Binder design against a Flavobacteriaceae SnoaL-like protein

This site asks a binder to cover hydrophobic side chains while accommodating the charged and polar groups among them, which are costly to take out of water without a partner. The target is a SnoaL-like domain-containing protein from Flavobacteriaceae, possibly just one domain of it.

Target sequence: MEDFKKIWNDWCESWTITNNTEREQELQKFIAEDFKYTDPLQAVNGRAQISDYIGQFQEQFPGTTFVPTKILSHHDRYLIKWDMLNEKNEVVDDGTSFALVEDNRLKDITGFFDVENYPNL

Starting design, an 89-residue minibinder: MSKKDDDDDKKRRRKYRKAAEKALEELEERIEELEEGGDDEELVDDLRKAYEAMREALDNAGDDILKILFLLLRAKRIFKFIDRKRKNQ

This is the structural model for those sequences.
């Protein structure tokens, strides 16, 4: 659990690194080479693609951070509830991620957050 | 990229562009309601700047479906913020 909390903290911090090359270098320390990331907006594979996706997210949501609020786990499987904070450290959304760990590296992250009930379209 | 993937992207782009246009129309209406209600003028000004920035971003998104989806998510965040502020009053 403590090892995963550090990995997840490093993952969340990577979403604040604005230089794409620096971000990819930090990510490679704790994500697998064949890392998969999926959320309601995008599905990407590998370290370069996830770094680029994070950069695109930052262009739209500058100064955003993610803070875990609850972590459940068993058998190298992790469920993380998190808050999304804006640049003023106000909670503006929340979500849940499922993570797989292999060889002490994040192997797969699937994020869940609500995009369909908004607006009444 | 296969022809099927191109057709699916075109369909998704059209769908989400329509949704983004509608979301921006609704956002403008809610900003007007806040302005008419005599709410915080600085908040109303900030929301109008955000609206104009999102309108420009939608016009500039072109065929980029991810940028359109980000706009929908930004609109959702603003509607949630407005709803939370009204409940706290």
């Amino acid at each position: 659990m403590e090892d995963f909390k550090k990995i997840w903290n490093d993952w969340c911090e990577s979403w604040t690194i604005t230089n794409n090359t620096e971000r990819e270098q930090e990510l490679q320390k704790f994500i697998a080479e064949d890392f998969k990331y999926t959320d309601p907006l995008q599905a990407v594979n590998g370290r370069a693609q996830i770094s680029d996706y994070i950069g695109q997210f930052q262009e739209q949501f500058p100064g955003t951070t993610f803070v875990p609020t609850k972590i459940l786990s068993h058998h190298d499987r992790y469920l993380i509830k998190w808050d999304m904070l804006n640049e003023k450290n106000e909670v503006v959304d929340d979500g849940t991620s499922f993570a797989l760990v292999e060889d002490n590296r994040l192997k797969d992250i699937t994020g869940f957050f609500d995009v369909e009930n908004y607006p009444n379209l | 990229m296969s022809k099927k993937d191109d057709d699916d992207d075109k369909k998704r782009r059209r769908k989400y562009r329509k949704a983004a246009e509608k979301a921006l129309e609704e956002l403008e209406e809610r900003i007007e309601e806040l302005e008419e209600g005599g709410d915080d003028e600085e908040l109303v000004d900030d929301l109008r700047k955000a609206y104009e920035a999102m309108r420009e971003a939608l016009d500039n998104a072109g065929d980029d479906i991810l940028k359109i989806l980000f706009l929908l998510l930004r609109a959702k965040r603003i509607f949630k913020f407005i709803d939370r502020k009204r409940k706290n009053q």

The binder initially engages mainly through its third helix. Its L66, L69, F70 and L73 cover a patch that includes target L41, Y53, F57, F61 and F113, while its K76 and K80 form salt bridges with target D93. All structures and outcomes here come from prediction, with no laboratory measurement behind them. Each candidate is made from the incumbent, the best design so far, and compared with it. Substitutions are always in the binder and carry forward only when a candidate becomes the incumbent.

1. K22→D scores level with the incumbent. Neither lysine nor aspartate at this helix 1 position holds a lasting contact with the target, which may be why the charge reversal is tolerated. The binder shifts, losing the bridge from its K76 to target D93 and bringing its A19 against target P119, to no net effect.

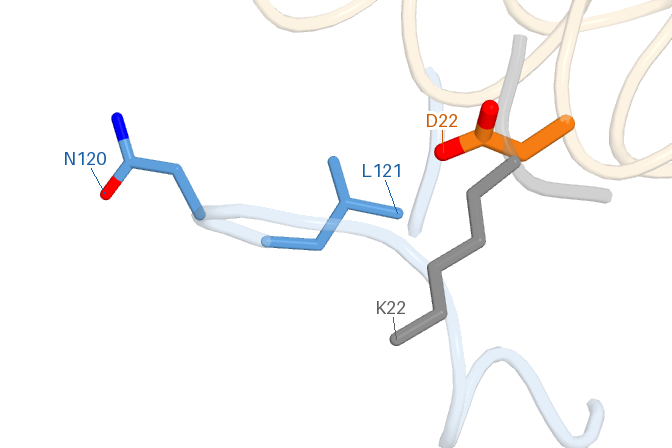
K22→D, with the old side chain in gray, the new one in orange, and target N120 and L121 in blue. These views use one predicted model apiece and draw its polar contacts as dashes; a bond that most other predictions lack is treated as absent in the text.

2. R77→K leaves computed binding about the same. On helix 3, the arginine rests against target V92, whereas the lysine reaches target M84 and forms a salt bridge with D93. Binder K76 loses its own bridge to that aspartate as the binder moves, so one ion pair may simply replace another.

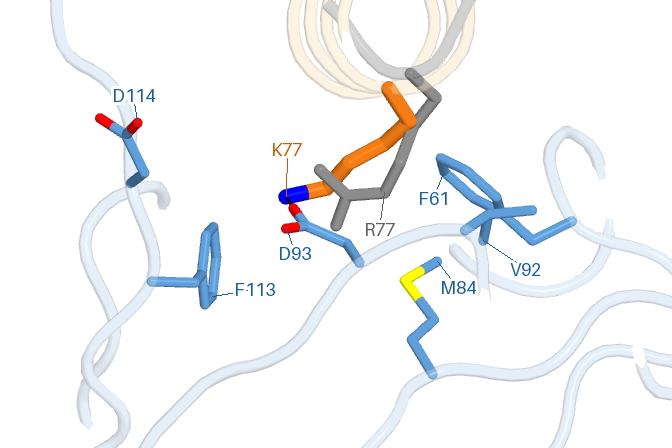
R77→K beside target F61, M84, V92 and D93.

3. A23→Y + R74→S makes no appreciable difference to the calculation. The tyrosine gives a previously unengaged helix 1 position a hydrogen bond to the backbone of target N117. On helix 3, the serine keeps the arginine's contact with target F61 and hydrogen-bonds to target Q60. Packing lost elsewhere, against target L41 and V92, may offset these gains.

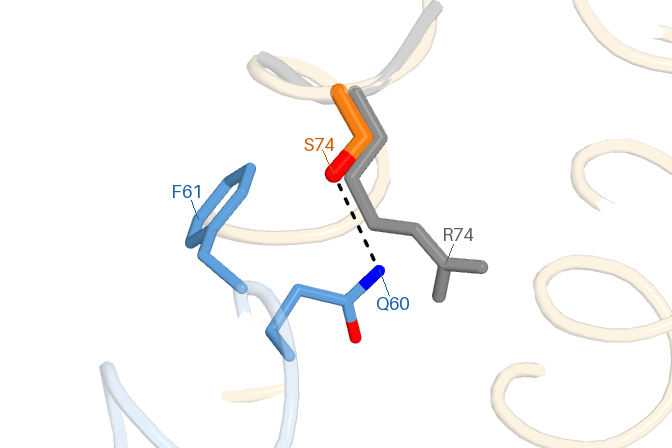
R74→S beside target Q60 and F61.

4. L73→V improves the modelled interface and becomes the incumbent. The leucine, midway along helix 3, touches target F61 and F113; the valine meets target L41, F61 and Y118. The binder repositions, giving up some contacts but bringing its K15 and Y16 onto target P119, with Y16 also bonding to the backbone of target N120. The smaller side chain plausibly helps by letting helix 1 engage the target's tail.

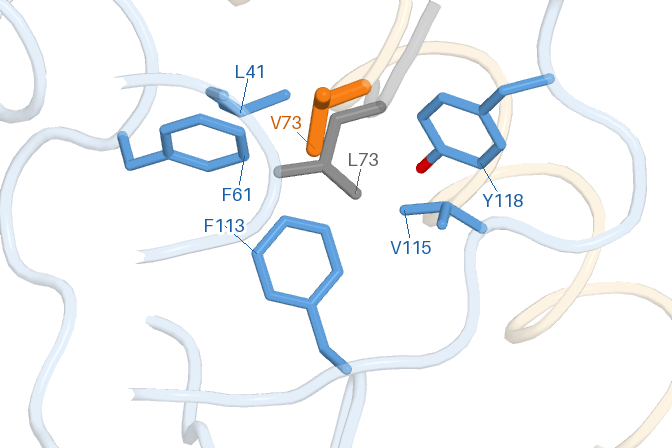
L73→V among target L41, F61, F113 and Y118.

5. A57→Y + K80→H scores far below the incumbent. Beforehand, binder A57 on helix 2 grazes target Q60, and binder K80 pairs with target D93. Afterwards, the binder cannot be placed reliably. Tyrosine could crowd the interface, and mostly neutral histidine could forfeit the salt bridge, but neither explanation is tested alone.

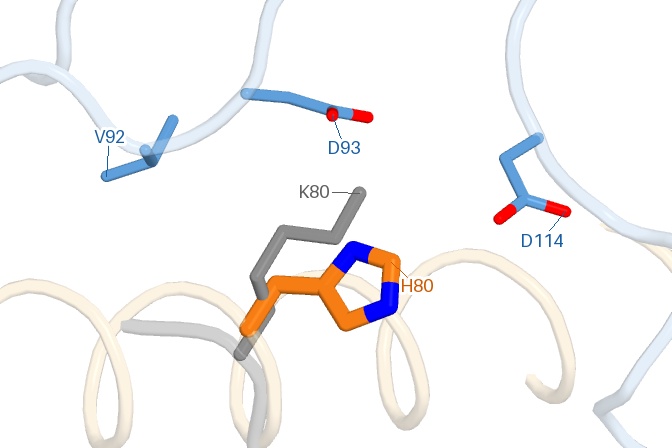
K80→H near target V92, D93 and D114.

6. With L71→N + F81→Y, both on helix 3, computed binding holds steady. The leucine's packing against target Q60 dwindles to a glancing contact with asparagine. The tyrosine retains the phenylalanine's contacts with target E90 and V92 and adds a hydrogen bond to E90. These effects may be small, or they may cancel.

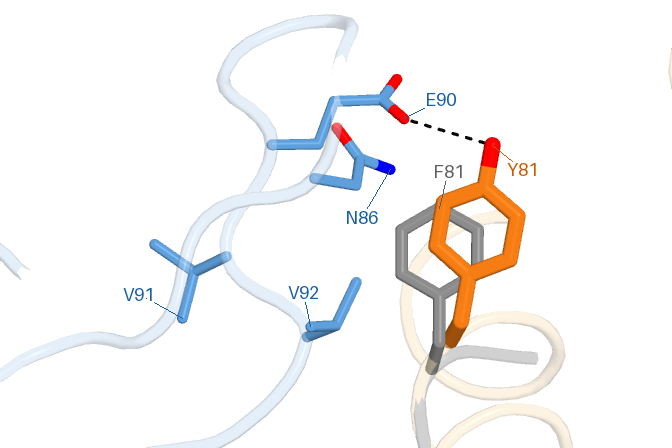
F81→Y near target N86, E90, V91 and V92.

7. L66→A + K67→Q is heavily disfavored by the calculation. In the incumbent, L66 seats the start of helix 3 against target Y53 and Q56, while binder K67 lightly brushes target Q56 and E59. The candidate yields no dependable arrangement of the complex. Losing the leucine's hydrophobic bulk is a plausible cause, though removing a positive charge near the glutamate may also matter.

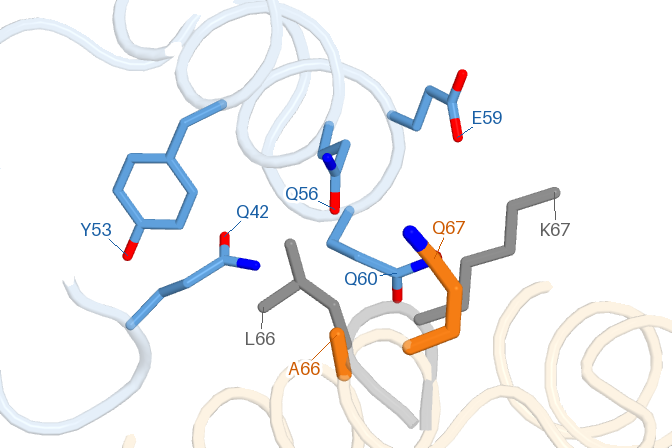
L66→A + K67→Q facing target Y53, Q56 and E59.

8. V73→R + R77→L makes the modelled interaction stronger, and both substitutions carry forward. The salt bridge to target D93, which binder R77 supplies in the incumbent, passes to R73. Compared with valine, this arginine leaves target L41, keeps F61 and Y118, and adds M84 and F113. Binder L77 preserves its predecessor's packing against target F61, M84 and D93. Arginine's long chain and flat, charged tip seem suited to aromatic rings beside a carboxylate, although the gain belongs to the pair.

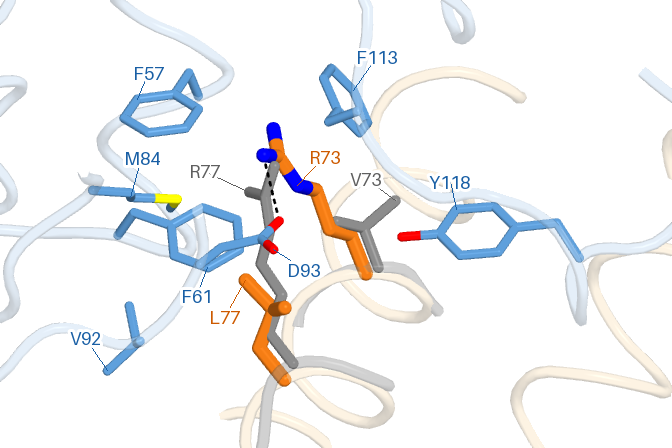
V73→R + R77→L among target F61, M84, D93, F113 and Y118.

9. F81→N scores on a par with the incumbent. The ring's contact with target E90 gives way to packing against target V92 and a hydrogen bond to its backbone, while binder R74 loses a bond to the backbone of target Q60. Position 81 apparently does not need an aromatic residue.

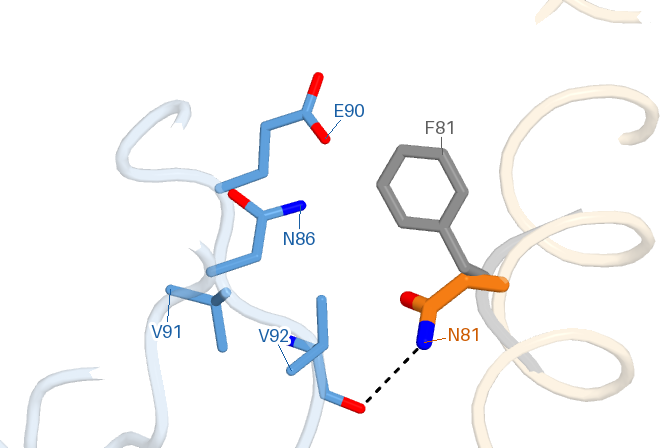
F81→N beside target N86, E90, V91 and V92.

10. Computed binding goes down with L72→M + R73→K. The methionine touches target P119 as the leucine does, and the lysine keeps the arginine's partners, including the bridge to target D93. Elsewhere, binder K76 loses its bond to the backbone of target N117, and binder L77 gains contact with target V92. These modest changes do not clearly explain the decline.

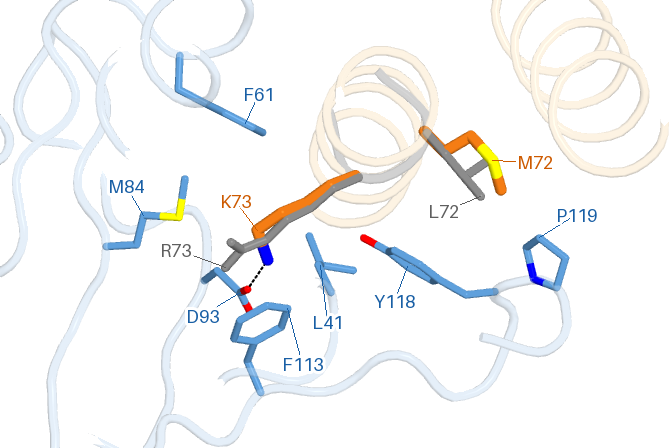
L72→M + R73→K with target F61, D93, F113, Y118 and P119.

11. With L72→F + R74→Q, the modelled interface deteriorates sharply. Binder position 72 moves from target P119 to Y118. The glutamine still touches target F61 but lacks the arginine's hydrogen bonds to the side chain and backbone of target Q60. Salt bridges to target K88 and E59 also disappear, suggesting that the bulkier ring, the lost bonds or both disturb the wider interface.

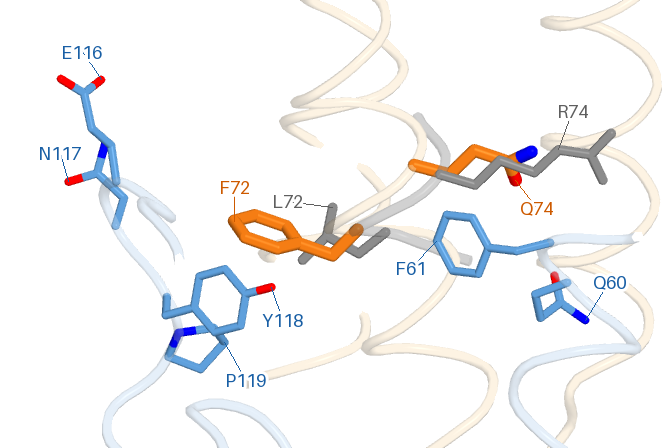
L72→F + R74→Q near target Q60, F61, Y118 and P119.

12. L69→V + R73→Y scores below the incumbent. Valine keeps the leucine's contact with target L41. Tyrosine retains the arginine's packing partners and adds target L41, but offers target D93 a neutral hydrogen bond in place of a salt bridge. That exchange may contribute, as may polar contacts lost with target E59, Q60 and N120.

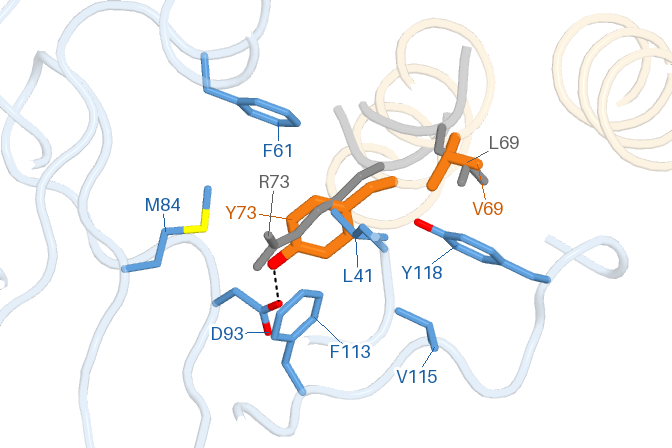
L69→V + R73→Y among target L41, F61, M84, D93 and Y118.

13. F70→L + F81→L is favored by the calculation and becomes the incumbent. At position 70, leucine keeps target Q56, F57 and Q60 but releases L41 and Y53. At position 81, packing against target E90 fades to a light touch, and binder K85 gains a salt bridge to that glutamate. The smaller residues may ease the fit or make room for this ion pair; their contributions are not separated.

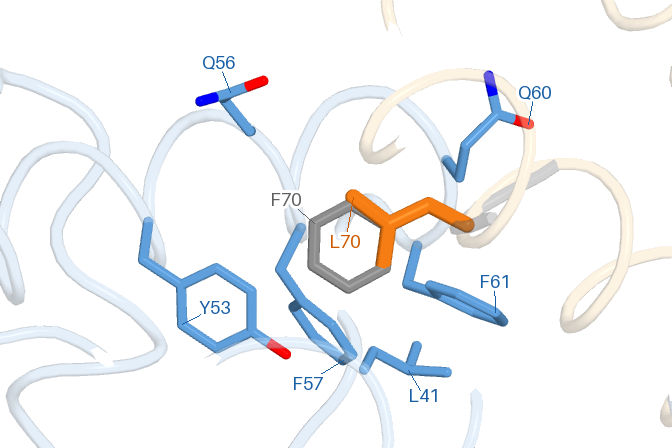
F70→L facing target L41, Y53, Q56, F57 and Q60.

14. The modelled interaction gets weaker with L70→Q + L71→S. Glutamine retains the contact with target Q60 but loses Q56 and F57. Serine turns a marginal contact with target Q60 into a hydrogen bond, which apparently cannot repay the lost nonpolar packing.

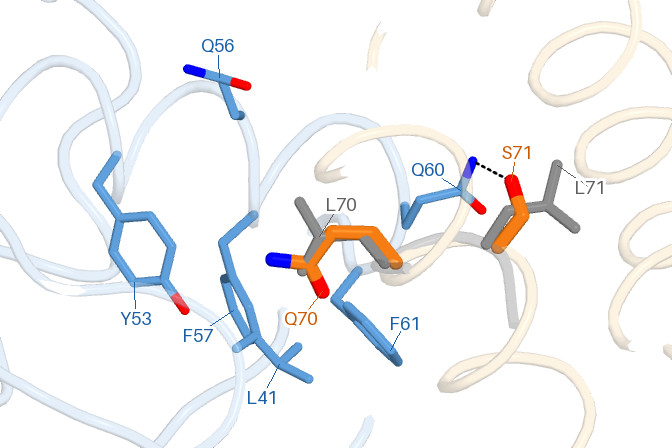
L70→Q + L71→S beside target Q56, F57 and Q60.

15. L70→F + R73→L lowers computed binding. The restored phenylalanine adds contacts with target L41 and F61, but leucine at 73 keeps only target F61, surrendering M84, F113, Y118 and the D93 bridge. The binder shifts, and its helix 1 loses contacts with the target's tail. Binder K76 picks up target D93, evidently without making good the losses.

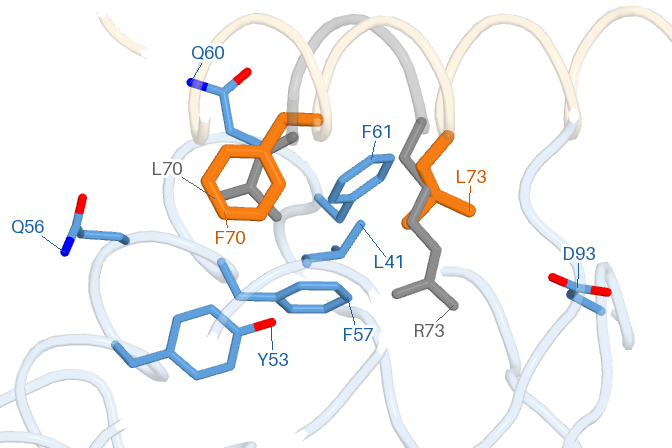
L70→F + R73→L near target L41, F57, F61 and D93.

16. Computed binding goes up with D63→G + L71→I, making this the incumbent. The isoleucine settles against target Q60, which the leucine only skims. Binder position 63, in the loop before helix 3, has no persistent target contact in either form. Closer packing could explain the gain, but so could a more flexible loop or the removal of its negative charge.

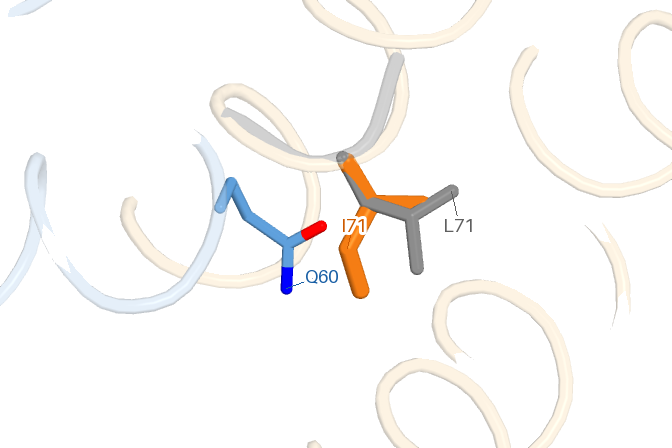
L71→I beside target Q60.

17. K10→R + E32→D leaves the modelled interface essentially unchanged, and the incumbent stays. Both helix 1 substitutions conserve charge, and neither position engages the target steadily before or after, consistent with the neutral result.

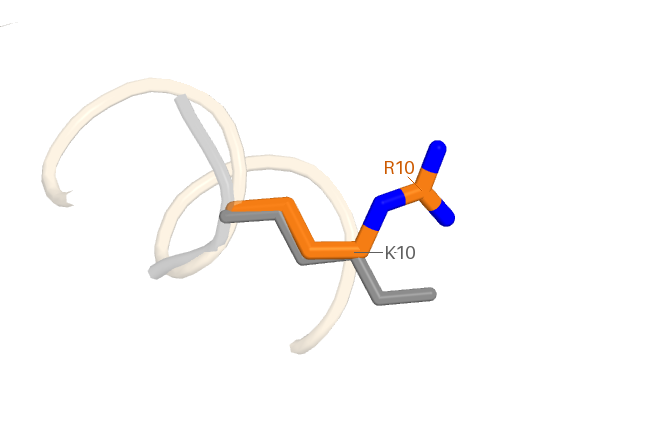
K10→R, with no target residue close enough to be drawn.

Candidate 16 is the best design overall, with a confidently predicted interface that scores far above the start. Its net substitutions are D63→G + F70→L + L71→I + L73→R + R77→L + F81→L.

Final sequence: MSKKDDDDDKKRRRKYRKAAEKALEELEERIEELEEGGDDEELVDDLRKAYEAMREALDNAGGDILKILLILRRAKLIFKLIDRKRKNQ

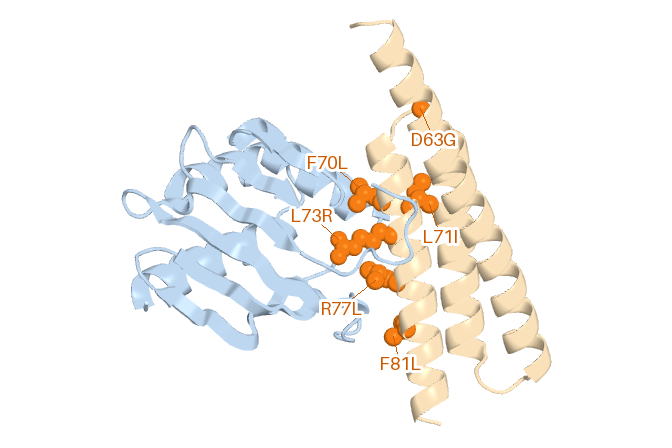
The final complex, with the target in pale blue, the binder in pale orange, and side chains that differ from the start as orange spheres.

The predictions favor a helix that presents medium-sized aliphatic side chains: binder L66 against target Y53 and Q56, L69 against target L41, L70 against target F57, I71 against target Q60, L72 against target P119, and L77 against target F61 and M84. Within that face, the best design places arginine at 73, where it lies among aromatic rings and pairs with target D93. Binder R74 hydrogen-bonds to target Q60, though serine is tolerated there in an early design.

Around this core, the favored model matches charges, pairing binder K67, K80 and K85 with target E59, D93 and E90, respectively, and binder E42 and D46 with target K88. Binder K15, Y16 and A19 hold the target's tail around P119. Binder position 81 accepts varied chemistry, and positions 10, 22 and 32 appear indifferent to the substitutions tried.

The calculation most strongly disfavors shrinking binder L66 while neutralizing K67, enlarging A57 while replacing K80, and putting a ring at 72 while replacing R74. Candidates that make binder position 70 polar, or exchange R73 for lysine, tyrosine or leucine, also score lower. Each of these cautions comes from paired substitutions, so it applies most firmly to the combination tested.